A binder for this site has to cover exposed nonpolar side chains while also satisfying the backbone polar groups and charges scattered among them. The site belongs to a DUF5677 domain-containing protein from Gammaproteobacteria, and the binder is an 87-residue helical minibinder. Every structure and binding effect here, however plausible, is computed rather than measured.

The target sequence is: MNYISDFRKRHLIDKKANLSSIQTSLEGAAEANKIAYGYISEIEAKDDSEHFQLLSYTNLIGRIYEQVEGMLATIAINCPTSSEALGRVVIEGSINLTYMAMFGNEKTLLAFLSSWVTEHQRKLNEWSENIKSKEYSERVQPMIAERMAVVDIYNEFVQQGINKFGADVGEFRNIWPKSIYKRFEAVGKEDAYYENYHRLSGASHITAEDTISWLLSLNFDDQQRINLAKEAWAYSIMMARLSSLFFIDAVAASCIHFGMRSGTELERMRELKENIIRSVQDIAKSAGVPMI

The starting binder is: MKEEFKEILKKYKEEIDEYPEEEREILKEFLKELEEFIESDDFTYKGFKKIIYKYLIKFYKAKLDQKAFQKIVNDLFYLFWKNFDGF

Here is the predicted structure of the unmutated complex.
Amino acid sequence: MNYISDFRKRHLIDKKANLSSIQTSLEGAAEANKIAYGYISEIEAKDDSEHFQLLSYTNLIGRIYEQVEGMLATIAINCPTSSEALGRVVIEGSINLTYMAMFGNEKTLLAFLSSWVTEHQRKLNEWSENIKSKEYSERVQPMIAERMAVVDIYNEFVQQGINKFGADVGEFRNIWPKSIYKRFEAVGKEDAYYENYHRLSGASHITAEDTISWLLSLNFDDQQRINLAKEAWAYSIMMARLSSLFFIDAVAASCIHFGMRSGTELERMRELKENIIRSVQDIAKSAGVPMI
Amino acid sequence: MKEEFKEILKKYKEEIDEYPEEEREILKEFLKELEEFIESDDFTYKGFKKIIYKYLIKFYKAKLDQKAFQKIVNDLFYLFWKNFDGF
Repeated sequence: MNYISDFRKRHLIDKKANLSSIQTSLEGAAEANKIAYGYISEIEAKDDSEHFQLLSYTNLIGRIYEQVEGMLATIAINCPTSSEALGRVVIEGSINLTYMAMFGNEKTLLAFLSSWVTEHQRKLNEWSENIKSKEYSERVQPMIAERMAVVDIYNEFVQQGINKFGADVGEFRNIWPKSIYKRFEAVGKEDAYYENYHRLSGASHITAEDTISWLLSLNFDDQQRINLAKEAWAYSIMMARLSSLFFIDAVAASCIHFGMRSGTELERMRELKENIIRSVQDIAKSAGVPMI
Repeated sequence: MKEEFKEILKKYKEEIDEYPEEEREILKEFLKELEEFIESDDFTYKGFKKIIYKYLIKFYKAKLDQKAFQKIVNDLFYLFWKNFDGF
């Protein structure tokens, strides 16, 4: 048995079948995100500070874009709950990047990288300590040490950047807002925290809300269940499109941060956002659900 | 863009007494530095970011609420997006 071939069959990955309704639902968002993603590659760094930042931003945007692609792909293969969970990841990453572009600099970026290194070192030390008394300690300690050696290489790289740019990591350690809500607030999107990001938390965390909703639906007749399924599908498509707006904003803020050469790209991204917003309004009206 | 920038600064200067006393002096300094920035040779987004970072640190070290500061930054950032002419 070929497990990869079976997986592809179950999800229609190899089929060229007409999926026009799904394609129509995704095409505008997929095009918009791809066009926006392409603009970061057109930026040239003017000095060492911009070069370091551009490499970092390009990586971060690319990682978020991969999540955007996954979000849209899970809709295309009929996994809409997975799309909602990935949409939350897209929104969070995009808000973090927008905050960095608006309020940060090379020193803030180094603090972000340093905090990951520090936290990962702490977790590896914690793991090593927690297993000292276990029978398997001799087997696992070398694995922890190998991972620590990699983290130490990352730390050396970050320290070189800190020394080069004269960063005071202590000064920048807490400049990053502690809560995701505060990051939304800082970029002027506090309403979106409740309307989009928080609403998606049920998909990212398996909560009692989903179970309660399902139990209630057991009393629905067939037409009520069909309507519920249609509304759930429309919601997932709408949220994927709304999540794309945050990605486009993050790319635009990044381009502004690096001083993009012309306004044509920024105007195009604004047009793409407006098209997405109109499409969400149309979907909401068609499905009889709120725009939120 | 300079005129739209000045209009936003005028709005916040007129509203300054509506903000908590604790942050007024830093906000006044921020607005004054932005007024000087408009007329400087460094009136670019990069110059804007230097001022933003300076006052972000000041608000943070003073342990002050940043809502007013963040609102001003958001209003002005939009002008750079709307009226962006490049590097």

The binder docks mainly through its third and fourth helices. Each mutant is made from the running best and compared with it.

We begin with Y45F in the third helix, where the tyrosine rests on the target's I256 and H257 and hydrogen-bonds to the backbone of A101. Applied to this binder, Y45F is predicted to be neutral for binding. Phenylalanine keeps the packing and gives up the hydrogen bond, which suggests that the ring does most of the work. The starting design stays.

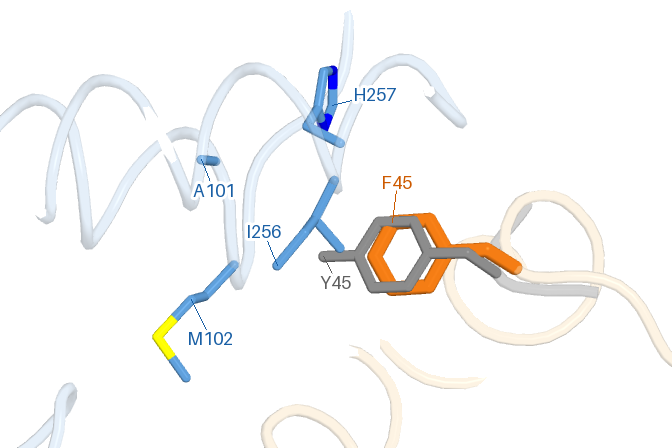
Y45F beside target A101, I256 and H257, with the old side chain gray, the new one orange and target residues blue. Each close-up shows one of several predicted models, with close polar atoms joined by dashes; the text follows the consensus of the predictions, so the two can differ.

Q70N shortens a fourth-helix glutamine that lies against the target's F103 and A186. This variant is the stronger predicted binder and becomes the running best. Asparagine touches only A186. A shorter amide has less flexibility to lose on binding, but the contacts themselves offer no explanation.

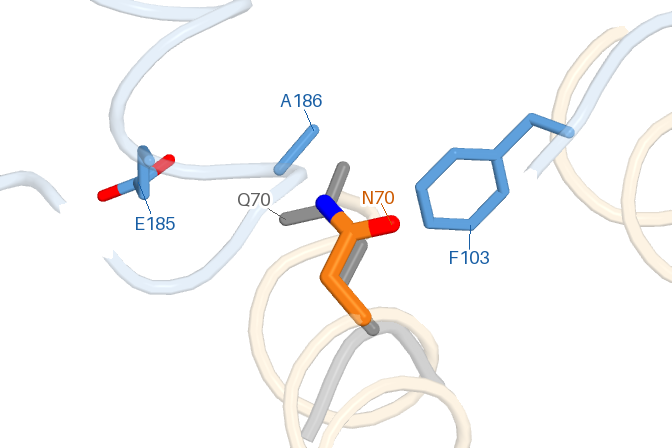
Q70N with target F103, E185 and A186.

One turn along, N74S replaces an asparagine that hydrogen-bonds to the backbone of target A186 and leans on V187. Per the model, binding moves neither up nor down, so N74 stays. Serine loses the bond and only grazes the surface. New packing elsewhere, including binder Y53 on target T108 and binder Y78 on target M102, may compensate.

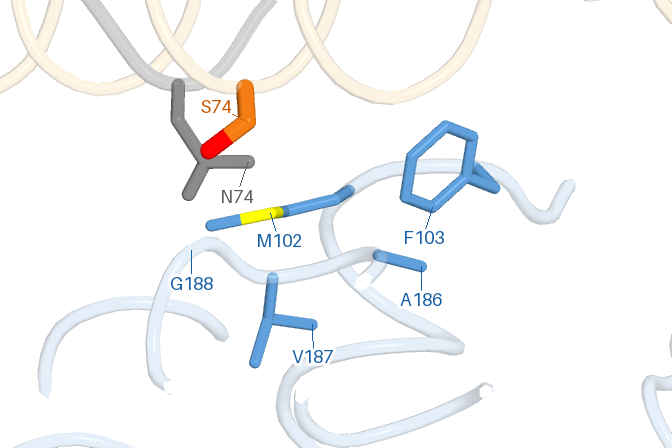
N74S with target M102, A186, V187 and G188.

Back in the third helix, K46R changes a lysine that forms a salt bridge with target E50. The mutation is predicted to be detrimental and is dropped. Arginine keeps the bridge and hydrogen-bonds to the backbone of target F258, but it also presses against the target's own K46. Repulsion between the positive charges may offset the gain, and binder F87 loses its contact with target G259.

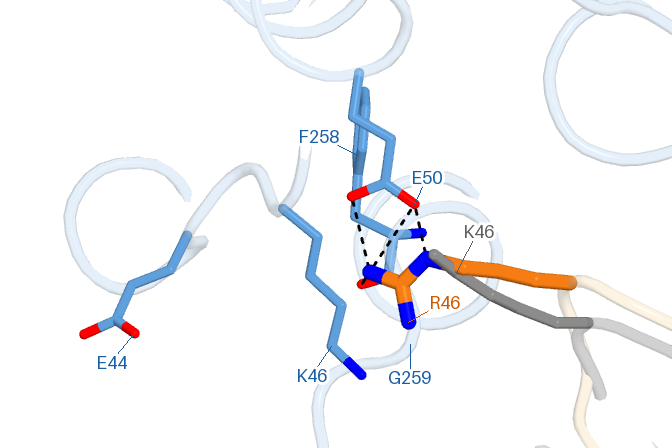
Binder K46R with target K46, E50 and F258.

D85S removes a charge from the binder's C-terminal loop, where the aspartate has no steady contact with the target. The resulting variant is the weaker binder in the prediction and is set aside. Serine makes no lasting contact either, so the effect is probably indirect: neighbouring F84 leaves target M260 and L266, and binder K46 trades target E50 for D47.

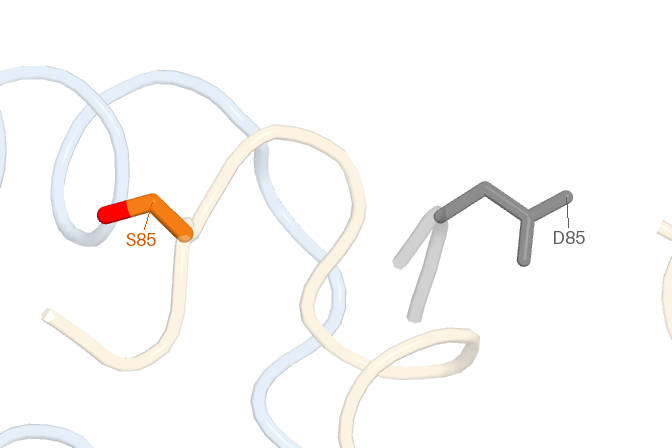
D85S, with the old binder laid onto the new pose and no target residue close enough to draw.

The next mutant combines Y45F and K46R. In the running best, the tyrosine packs on target I256 and H257, and the lysine pairs with target E50. Modelled binding moves upward, and both mutations are carried forward. F45 keeps the packing, R46 makes much the same contacts as it did alone, and binder F84 shifts away from target L266 onto A252, C255 and I256. That reseating may be the benefit. Neither mutation helped alone, so the credit belongs to the pair.

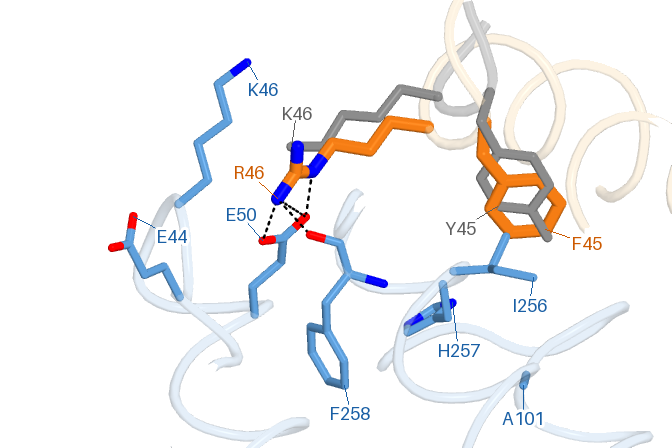
Y45F and K46R with target K46, E50, I256, H257 and F258.

N74I and F84M come together. N74 holds the backbone of target A186, while F84 spreads over target A252, C255, I256 and M260 through S262. The pair is predicted to be severely detrimental and is discarded. The model cannot place this mutant with confidence, so there are no new contacts to read. Losing either a polar anchor or a broad aromatic face could be responsible.

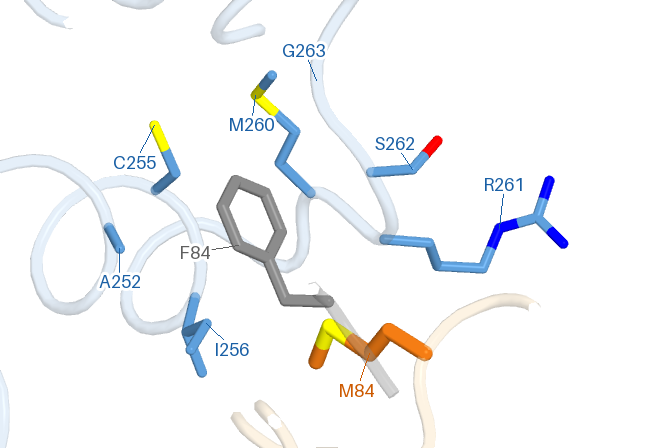
F84M laid onto the earlier design's pose, with target A252, C255, I256 and M260.

N70Q restores the original glutamine where asparagine touches target A186. Built from the running best, this variant is predicted to bind far more weakly, and N70 stays. Glutamine regains target F103, but binder F84 slips off target A252 and C255, and binder Y53 off target F172. The longer side chain may disturb how the helices sit in this background.

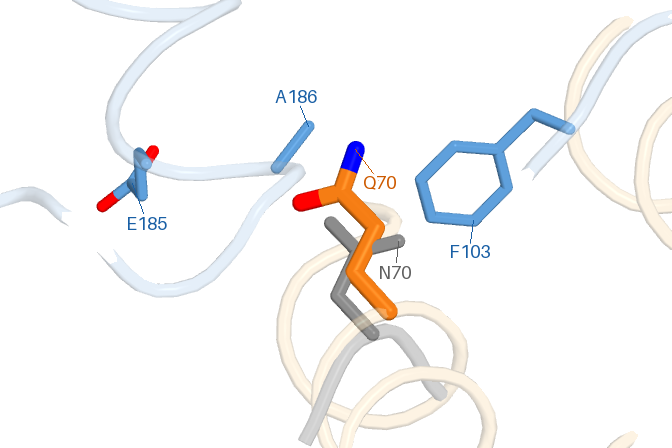
N70Q with target F103, E185 and A186.

N74V puts a branched hydrocarbon in place of the amide that bonds to target A186 and packs on V187. Computed binding falls sharply, and the mutant is dropped. Valine lies against target V187 and G188 but cannot hydrogen-bond. Since serine lost that bond earlier at no evident cost, valine's nonpolar bulk beside the target backbone is probably part of the trouble.

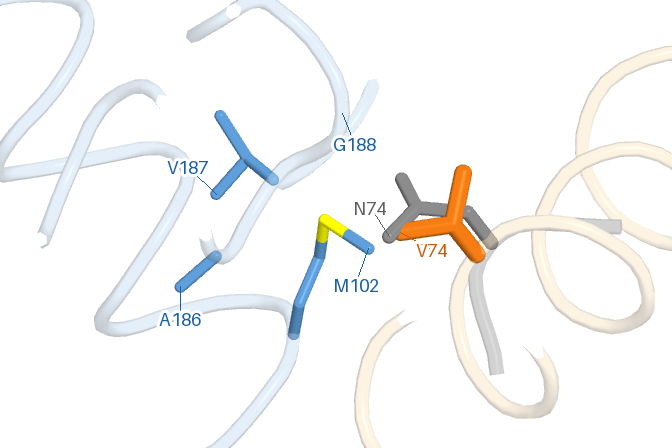
N74V with target A186, V187 and G188.

N74S now returns in the current background, again replacing the asparagine bonded to target A186. Here it is predicted to be detrimental, so N74 is retained. Serine touches target V187 without making the bond, and binder F84 loses target A252 and C255. The small polar residue seems less disruptive than valine, but an unreliable substitute for the amide.

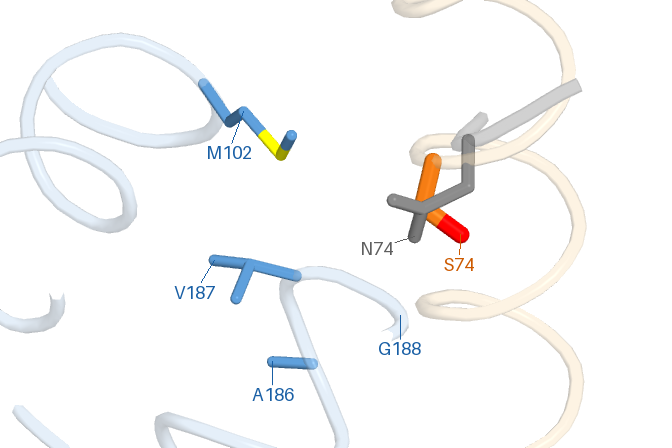
N74S in the later background, with target A186, V187 and G188.

F77Y adds a hydroxyl to a fourth-helix ring seated among target M102, A253 and I256. This variant is by far the weaker predicted binder and is not kept. Tyrosine loses A253, while binder W81 and F84 lose target D249 and A252, respectively. The nonpolar patch probably offers neither room nor a partner for the hydroxyl.

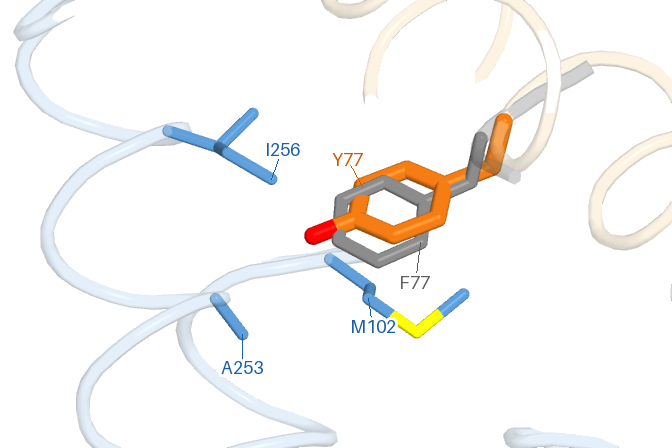
F77Y with target M102, A253 and I256.

D85S is tried again, now that the backbone of D85 hydrogen-bonds to target R270. According to the model, binding moves upward, and this becomes the running best. Serine only brushes target L266 and R270, and binder W81 loses target A252. These contacts do not explain the gain, and the reversal from the earlier attempt suggests that the effect depends on the rest of the binder.

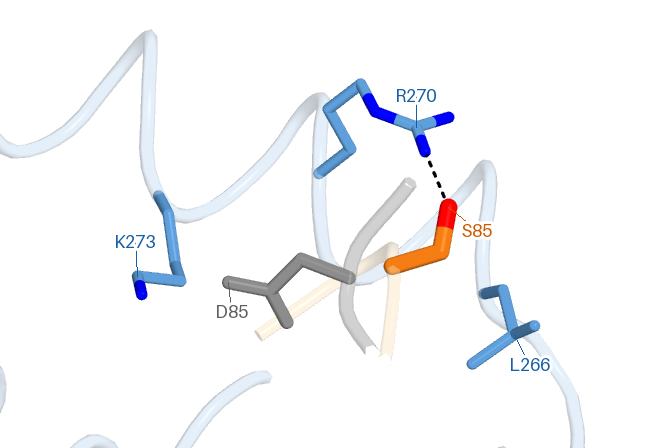
D85S with target L266, R270 and K273.

Y53L is paired with Q66L. The tyrosine, in the third helix, packs on target N105 and T108, while the glutamine sits in a loop without any stable target contact. Together they are predicted to be neutral, and neither is adopted. L53 lies on target G104 and N105, binder L56 picks up target F103, and L66 stays clear of the interface. An aromatic ring seems dispensable at 53, at least alongside Q66L.

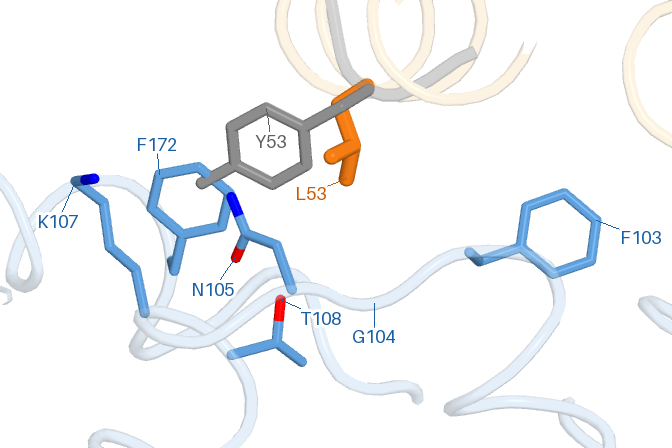
Y53L with target G104, N105 and T108.

I57D introduces an acid where the third-helix isoleucine packs against target F172 and I175. The variant is expected to be the weaker binder, so I57 stays. Aspartate gives up that packing and lies close to target E171, probably adding charge repulsion to the loss of hydrophobic contact.

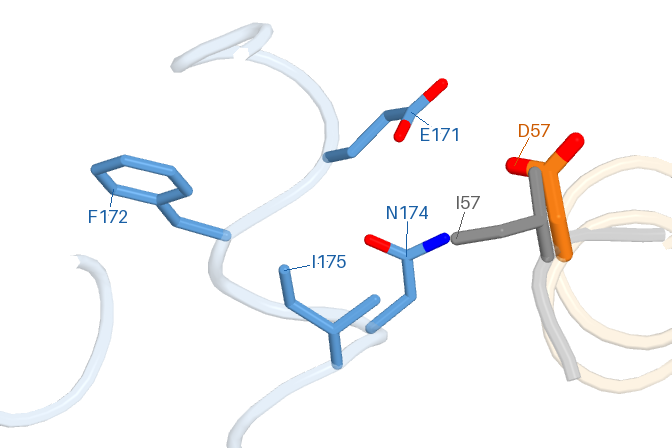
I57D with target E171, F172 and I175.

N70Q is tested in the background containing S85, again replacing the asparagine on target A186. Predicted binding moves neither up nor down, and the running best stands. Glutamine reaches target F103 as before, but this time binder F84 keeps its contacts. The preference for asparagine therefore appears to depend on context.

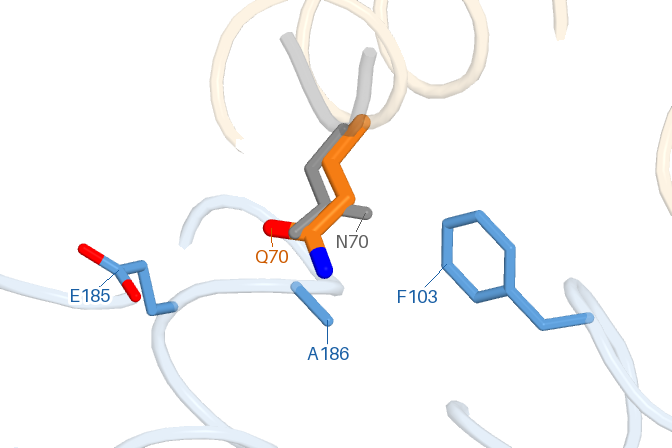
N70Q in the background containing S85, with target F103, E185 and A186.

V73P and F87A change a fourth-helix valine that packs on target F103 and the terminal residue, whose backbone hydrogen-bonds to target K273. Applied together, they are predicted to be highly detrimental and are discarded. No reliable pose emerges. Proline within a helix is a natural suspect, since it breaks backbone hydrogen bonding, but the loss of the F87 ring could also contribute.

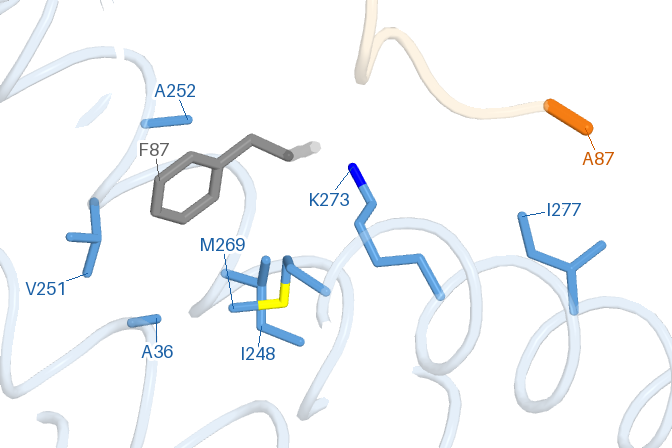
F87A laid onto the earlier design's pose, with target A252, M269 and K273.

The best design overall carries Y45F, K46R, Q70N and D85S. It is predicted to bind far better than the start, with a confidently modelled interface.

Its sequence is: MKEEFKEILKKYKEEIDEYPEEEREILKEFLKELEEFIESDDFTFRGFKKIIYKYLIKFYKAKLDQKAFNKIVNDLFYLFWKNFSGF

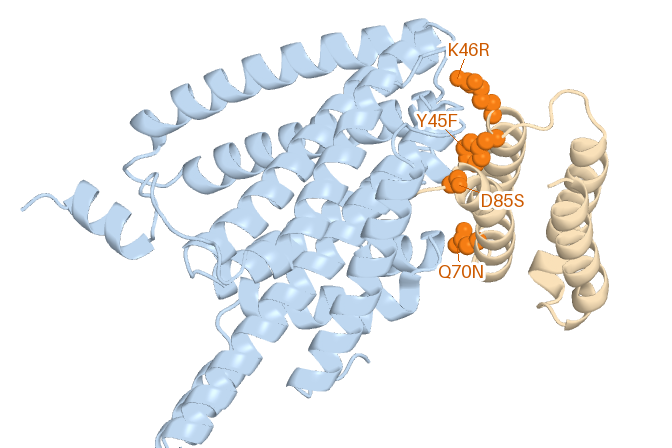
The final complex, with the target pale blue, the binder pale orange and the side chains that differ from the start as orange spheres.

For this target, the predictions favor nonpolar packing around M102, A253 and I256, with phenylalanine rather than tyrosine at binder position 77. Binder F45, W81 and F84 complete the cover of target I256, although W81 and F84 were never changed alone. Position 57 suits a hydrophobic side chain against target F172 and I175, and binder I52, F69 and V73 gather on target F103.

Among the polar positions, the predictions favor asparagine at binder 74, bonded to the backbone of target A186, and lean toward asparagine at 70. Binder K49 bonds to the target backbone at A101 and G104, while binder K61 and K67 pair with target E171 and E185; these lysines persist but are untested. Arginine at binder 46 is favored only together with F45, and serine at 85 only once that pair is present. The changes to avoid are a hydroxyl on the ring at 77, a branched nonpolar residue at 74, an acid facing target E171 and, more tentatively, proline in the fourth helix.